# Changing a nanobody against 3-hydroxyacyl-ACP dehydratase

The nanobody covered a patch of β-strands and adjoining loops on 3-hydroxyacyl-ACP dehydratase from Arcobacteraceae. On this surface, a phenylalanine and several isoleucines lay among charged side chains, mostly acidic. Every structure and every effect on binding described here was predicted by computation rather than measured.

Target sequence: MNLPHQAPIRFAKEIIDKGENFFIIKCSFPYIPTLPMISEAAAQSSAAFAQDNKEPIIGFLVSLKNIEKISEFTKEDYQIIISKSFNFGNMTEYKFEVSDEYTIYAKGELTIAFKTN

Starting nanobody: DVQLVESGGGLVQPGGSLRLSCAYSGSILSVFFTDWYRQAPGKERELVAGISSDGTNYADSTNYADSVKGRFTISRDSAKNTVYLQMNSLKPEDTAVYYCNAAILGRGPWRQYWGQGTQVTVSS

This is the structural model for those sequences.
């Protein structure tokens, strides 16, 4: 995945699967993550929706809402499913869930604002 | 194993109504979204309506195809693992096979599933 660097490290590692309106992203952390690190990984995962653009597009995380921790994080490796849920002007809202093969760990919504020229 | 089964199709006169069901079976930990598609003979499959796992729909932007807005309503019954498509004021151009599609976490990773389809025929 190609992203402008917006964090100290990249947690979103690779696209595992995709459909027309969603991606499943493998995410890895250097240690057991906190909820903010999980939220950053979800924001990084939204870049999958821009992978087919011929030109890079610059986006900024402008909000997080309805972030819920469902289970204690006990691992370094997770998958994130993410989809677009709403467009408003130059902003796009995404919905995500964080899991492994057996457990749901977190969910939430995030909004990315895209710079227009 | 997870499976999606559509039901509720049939023959109906113009102006009539049908309620389609998409039932999930198998071991299901989470459902991220469920979409309804349709495919008329000789045409490409098109998205009709979608709903998220929280019951949130895309009602005000891209949730419904323009041709069905105001006539079709998508809803979810979490207790029954079922998504419904209420189709009102049906027209001959709504004739198609209707498919449900979902992203589901079962035993193993998230996977995309499709049902086998249910026929809707609108004619006199």
């Amino acid at each position: 995945m190609n992203l402008p660097h917006q964090a100290p490290i990249r947690f979103a590692k690779e696209i595992i699967d995709k459909g027309e309106n969603f991606f499943i992203i493998k995410c890895s952390f250097p240690y057991i993550p906190t909820l903010p690190m999980i939220s950053e990984a979800a924001a990084q995962s939204s870049a999958a929706f821009a992978q087919d653009n011929k030109e890079p597009i610059i986006g900024f995380l402008v909000s997080l809402k309805n972030i819920e921790k469902i289970s204690e994080f006990t691992k370094e490796d997770y998958q994130i499913i993410i989809s677009k849920s709403f467009n408003f002007g130059n902003m796009t809202e995404y919905k995500f869930e964080v899991s492994d093969e057996y457990t749901i760990y977190a969910k939430g919504e995030l909004t990315i604002a895209f710079k227009t020229n | 194993d997870v499976q999606l089964v559509e039901s509720g199709g049939g023959l109906v006169q113009p102006g009539g109504s049908l309620r389609l069901s998409c039932a999930y079976s198998g071991s299901i930990l989470s459902v991220f979204f469920t979409d309804w598609y349709r495919q008329a003979p000789g045409k490409e499959r098109e998205l009709v309506a979608g709903i998220s796992s929280d019951g949130t729909n895309y009602a005000d932007s891209t949730n419904y195809a323009d041709s069905v807005k105001g006539r079709f309503t998508i809803s979810r019954d979490s207790a029954k693992n079922t998504v419904y498509l209420q189709m009102n004021s049906l027209k001959p151009e709504d004739t198609a096979v209707y498919y449900c599609n979902a992203a589901i976490l079962g035993r193993g990773p998230w996977r995309q599933y499709w049902g086998q389809g249910t026929q809707v025929t609108v004619s006199s």

Residues are numbered sequentially along each chain, not by an antibody scheme.

In the starting design, the first baseline, CDR1 residue Phe32 lay against target Ile81, Ile82, Ser83, Lys95, Phe96 and Glu97. Binder Phe33 and Gln112 both met target Phe22, while Trp110 in CDR3 covered target Ile24, Ile81 and Glu97.

## Mutant 1: F32T + F33Y

F32T + F33Y, both in CDR1, lowered predicted affinity. The mutant could not be placed reliably on the target, so its contacts were unknown. Threonine probably could not cover the broad patch under Phe32, although the hydroxyl added at position 33, beside target Phe22, may also have mattered.

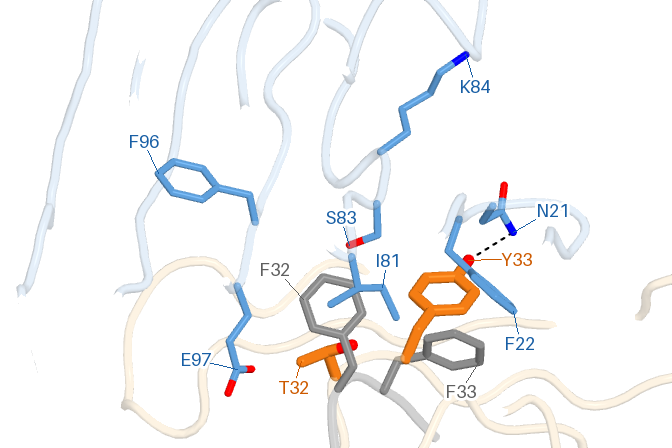
F32T + F33Y near target Phe22, Ile81 and Glu97, with old side chains in gray, new ones in orange and target residues in blue. Throughout, dashed lines are the polar contacts of just the one model drawn; the description keeps to bonds found in a majority of the models.

## Mutant 2: S52Q + G108S

With S52Q + G108S, predicted affinity fell below the baseline. Ser52 in CDR2 had rested against target Lys95, and Gly108 in CDR3 had grazed target Glu101. Both replacements added bulk, but without a dependable model of the complex, neither could be singled out.

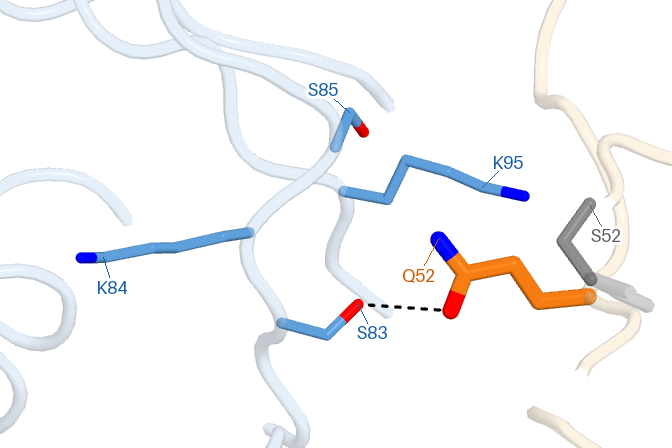
S52Q beside target Ser83, Ser85 and Lys95.

## Mutant 3: F33G + S53R

The pair F33G + S53R gave lower predicted affinity, and its binding position was uncertain. Glycine removed the CDR1 ring that had met target Phe22, while arginine put a positive charge in CDR2 near target Lys95. Lost packing and charge repulsion were both plausible causes.

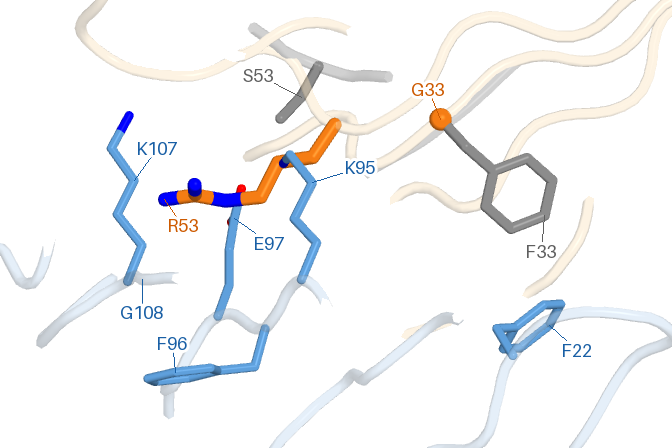
F33G + S53R laid onto the baseline pose, near target Phe22, Lys95 and Glu97.

## Mutant 4: L105T

Predicted affinity was lower with L105T. Leu105 in CDR3 had leaned on target Ile104, and no trustworthy arrangement emerged for the mutant. The shorter, more polar threonine was presumably a poorer partner for isoleucine. The starting design remained the baseline.

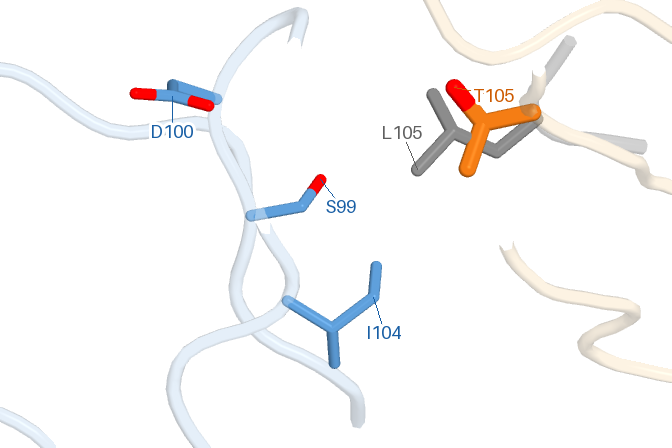
L105T near target Ser99, Asp100 and Ile104.

## Mutant 5: F33L + S52D

F33L + S52D raised predicted affinity, and both changes were carried forward. Binder Leu33 kept the nonpolar contact with target Phe22, and Asp52 lay against target Lys95 as serine had. A carboxylate beside that lysine offered a likely explanation, though neither change was tested alone.

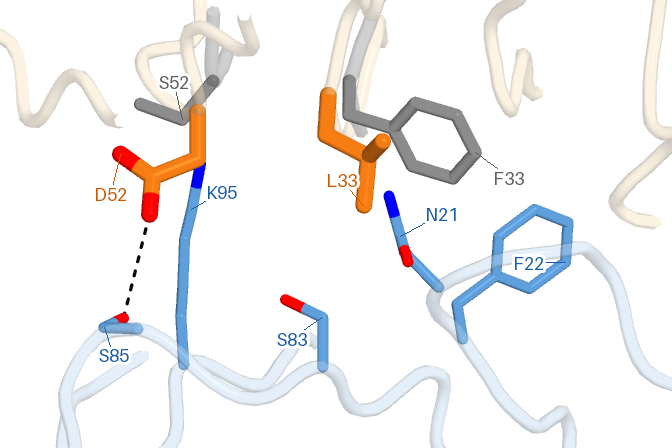
F33L + S52D with target Asn21, Phe22 and Lys95.

## Mutant 6: L29S + A103P

Predicted affinity rose with L29S + A103P, which became the baseline. In CDR3, Pro103 kept alanine's contact with target Phe22 and also reached Ile81. Binder Gln112 gained a hydrogen bond to the backbone of target Lys18, and Trp110 traded target Glu97 for Gln79.

In CDR1, Leu29 had rested on target Tyr102 and Ile104, whereas serine only brushed Tyr102. Proline's added packing and stiffer backbone may have outweighed that loss, but the two effects were not separated.

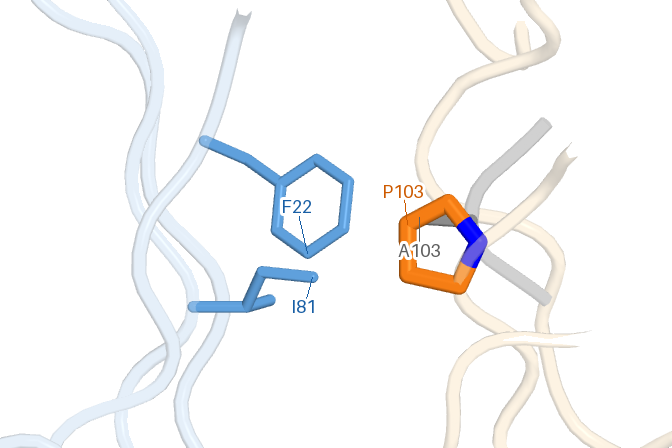
A103P beside target Phe22 and Ile81.

## Mutant 7: L33W

L33W left predicted affinity about the same and was not kept. Binder Leu33 had touched target Asn21 and Phe22, while tryptophan touched Asn21 and Ser83. There was apparently room for a large ring, with the new contact perhaps offsetting the lost one.

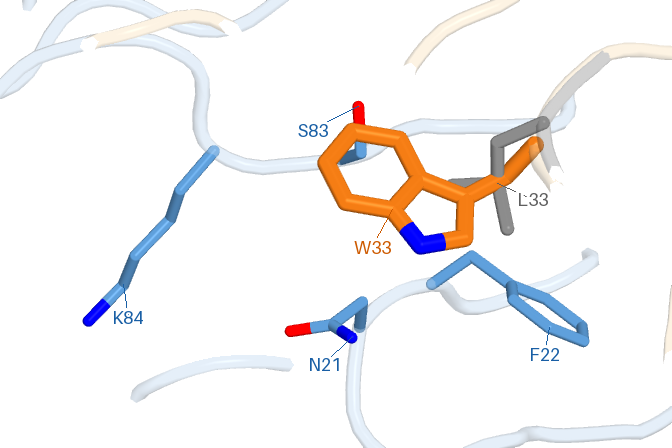
L33W among target Asn21, Phe22 and Ser83.

## Mutant 8: F32Y + Q112L

After F32Y + Q112L, predicted affinity was far lower, and the complex could not be modelled with confidence. Tyrosine added a hydroxyl to the closely surrounded ring at binder position 32, where it may not have fitted. In CDR3, leucine could not reproduce the hydrogen bonds from Gln112 to target Asp17 and the Lys18 backbone. Either change could have been costly.

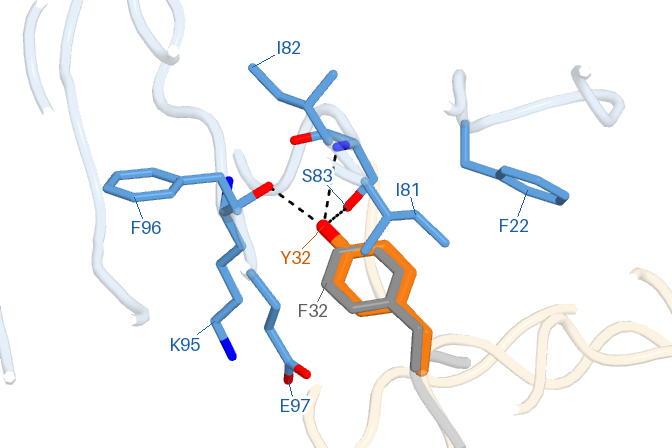
F32Y among target Ile81, Ser83, Lys95 and Glu97.

## Mutant 9: L33S

The single change L33S lowered predicted affinity. Serine lost leucine's contact with target Asn21 and scarcely reached Phe22. New CDR3 contacts with target Glu97, Ser99 and Glu101 did not compensate. Together with the tolerated tryptophan, this suggested that position 33 needed some nonpolar bulk.

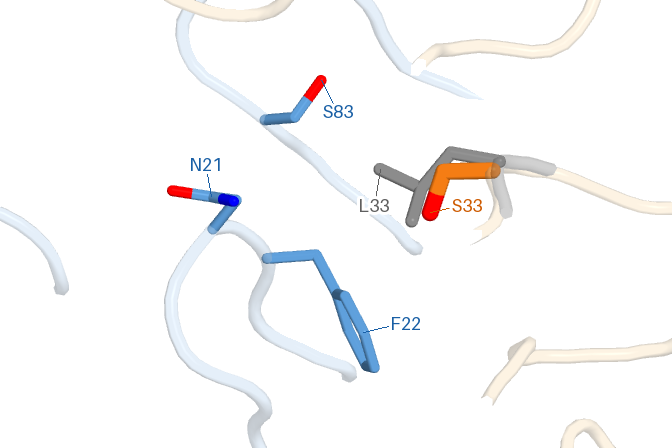
L33S near target Asn21, Phe22 and Ser83.

## Mutant 10: P109R

For P109R, predicted affinity came out below the baseline. Pro109 in CDR3 had sat against target Glu101, which arginine hardly touched despite its opposite charge. Binder Gly108 gained a backbone hydrogen bond with Glu101, but Trp110 lost target Gln79. Proline's shape seemed more useful here than a positive charge.

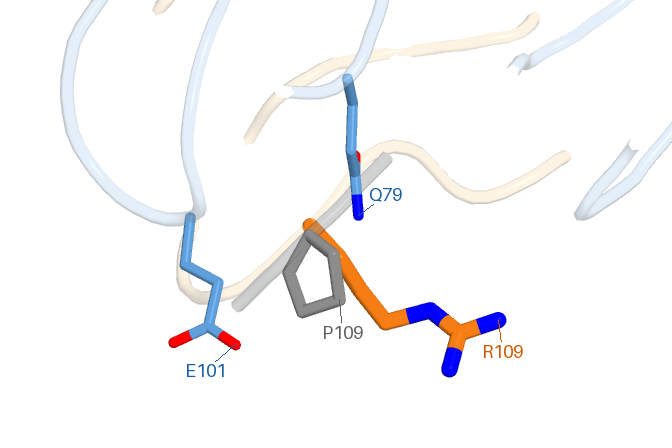
P109R with target Gln79 and Glu101.

## Mutant 11: F32Y + L105D

F32Y + L105D sent predicted affinity far lower, leaving no reliable picture of the contacts. Aspartate put a charge where binder Leu105 had met target Ile104, close to an acidic target loop. Both mutants containing Tyr32 had now suffered large drops, which cast suspicion on the hydroxyl without isolating it.

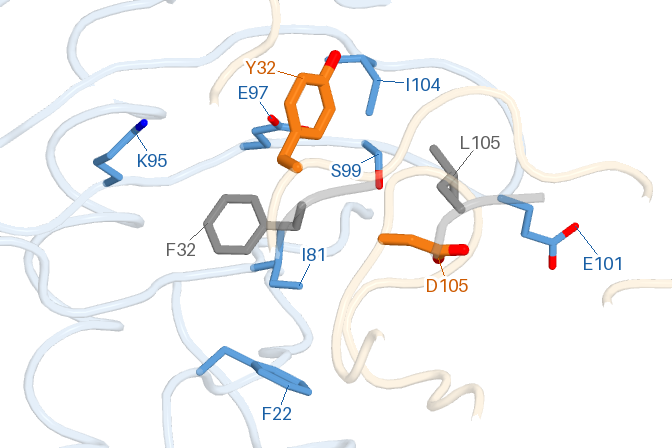
F32Y + L105D laid onto the baseline pose, near target Ile81, Glu97, Glu101 and Ile104.

## Mutant 12: W110R

W110R gave higher predicted affinity and joined the baseline. In CDR3, Trp110 had covered target Ile24, Gln79 and Ile81, with hydrogen bonds to Gln79 and Ser99, yet arginine found no consistent partner in this model.

Binder Leu105 moved from target Ile104 onto Ile24 and Ile81, and Gly106 formed a backbone hydrogen bond with target Asp100. Binder Ser30 lost target Glu97 and Ile104. The rearranged loop or a positive charge near acidic residues may have helped, but the contacts did not clearly explain the gain.

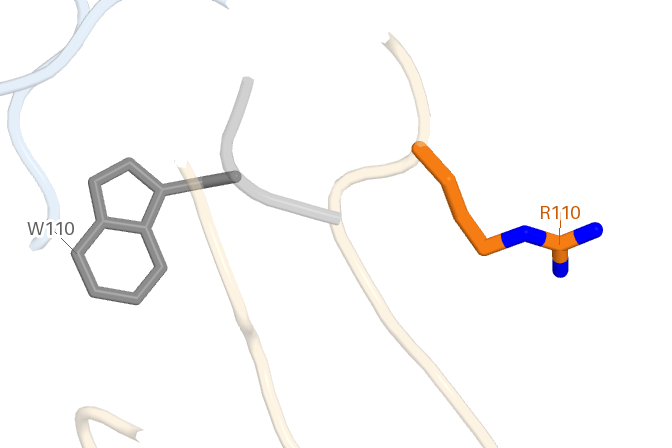
W110R, with the previous binder laid onto the new pose and no target residue close enough to draw.

## Mutant 13: N101M + G106D

Predicted affinity was higher with N101M + G106D, and both CDR3 changes were kept. Methionine settled against target Phe22, which asparagine had only grazed, while Asp106 lost glycine's backbone hydrogen bond with target Asp100.

Binder Ser30 regained target Glu97 and Ile104, framework Leu47 replaced Leu33 against target Asn21, and Leu105 left target Ile24 and Ile81. Better nonpolar cover of Phe22 was a plausible reason for the gain, although the share of each change was unknown.

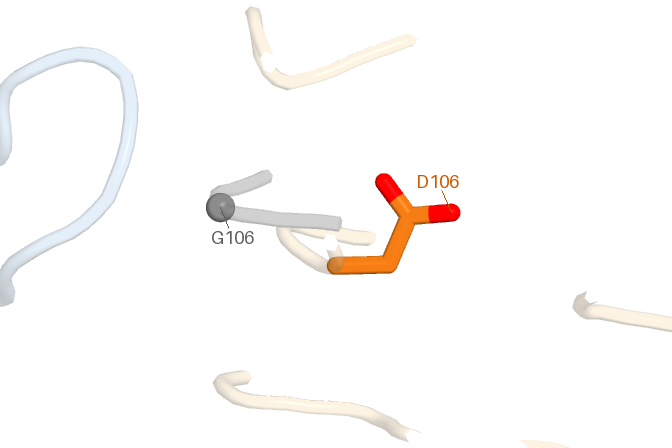
G106D, with the previous binder laid onto the new pose and no target residue within drawing range.

## Mutant 14: G108T

With G108T, predicted affinity dropped far below the baseline. Gly108 in CDR3 had made a backbone hydrogen bond with target Glu101, whereas threonine held no lasting contact. Binder Leu105 also lost Glu101, and Ser30 lost target Glu97 and Ile104.

New contacts from binder Leu105 to target Ile24 and from Arg107 to target Tyr102 did not make up the difference. The loop may have needed a backbone shape that suits glycine but strains a β-branched residue.

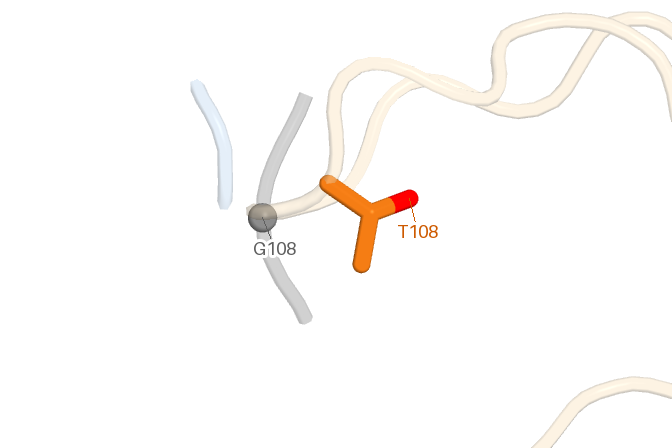
G108T, with the previous binder laid onto the new pose and no target residue near enough to show.

## Mutant 15: F32Q + P103M

F32Q + P103M produced much lower predicted affinity and was not kept. The nanobody adopted a different pose, with Gln32 against target Pro36 and Met103 against target Pro36, Met37 and Glu40. Binder Phe32 and Pro103 had both touched target Ile81, so replacing them together probably removed packing that held the earlier pose.

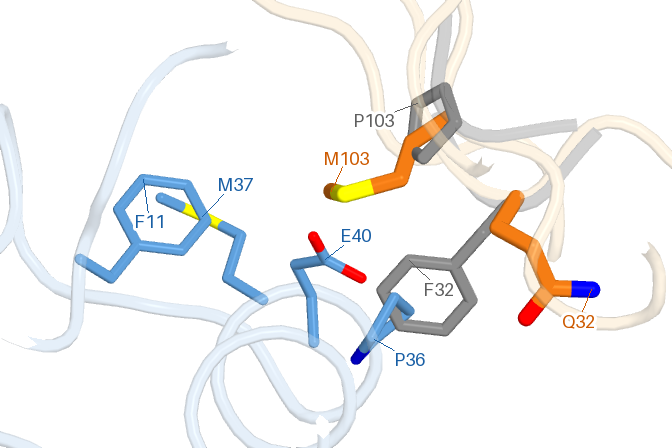
F32Q + P103M near target Pro36, Met37 and Glu40, with the previous binder laid onto the new pose.

## The resulting design

Mutant 13 was the best design, with far higher predicted affinity than the start and a confidently modelled interface. It carried L29S + F33L + S52D + N101M + A103P + G106D + W110R.

Final nanobody: DVQLVESGGGLVQPGGSLRLSCAYSGSISSVFLTDWYRQAPGKERELVAGIDSDGTNYADSTNYADSVKGRFTISRDSAKNTVYLQMNSLKPEDTAVYYCMAPILDRGPRRQYWGQGTQVTVSS

In the final model, binder Asp52 formed a salt bridge with target Lys95. Arg110, which had lacked a steady partner when introduced, lay across target Ile24 and Ile81 and formed a salt bridge with Glu97.

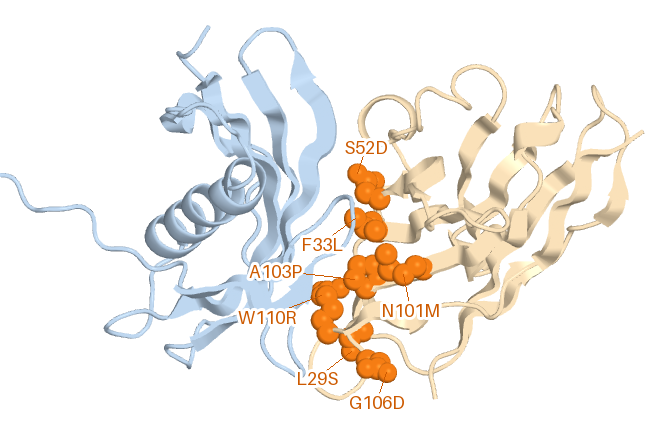
The whole final complex, with the target in pale blue, the binder in pale orange and side chains that differ from the start as orange spheres.

## What this target wants from a binder

The predictions favored nonpolar packing on the target's strands and neighboring loop: binder Phe32 on the patch around target Ile81, with Leu33, Met101 and Pro103 around target Phe22. Position 33 accepted tryptophan about as well as leucine, but serine fared worse.

They also favored designs with complementary charges, placing binder Asp52 by target Lys95 and Arg110 by target Glu97. Binder Gly108 and Pro109 were best retained against target Glu101, and Gln112 supplied hydrogen bonds to target Asp17 and Lys18.

Single changes argued against threonine at binder positions 105 and 108 and arginine at 109. Every mutant that replaced Phe32, even with tyrosine, had lower predicted affinity, though each carried a second change.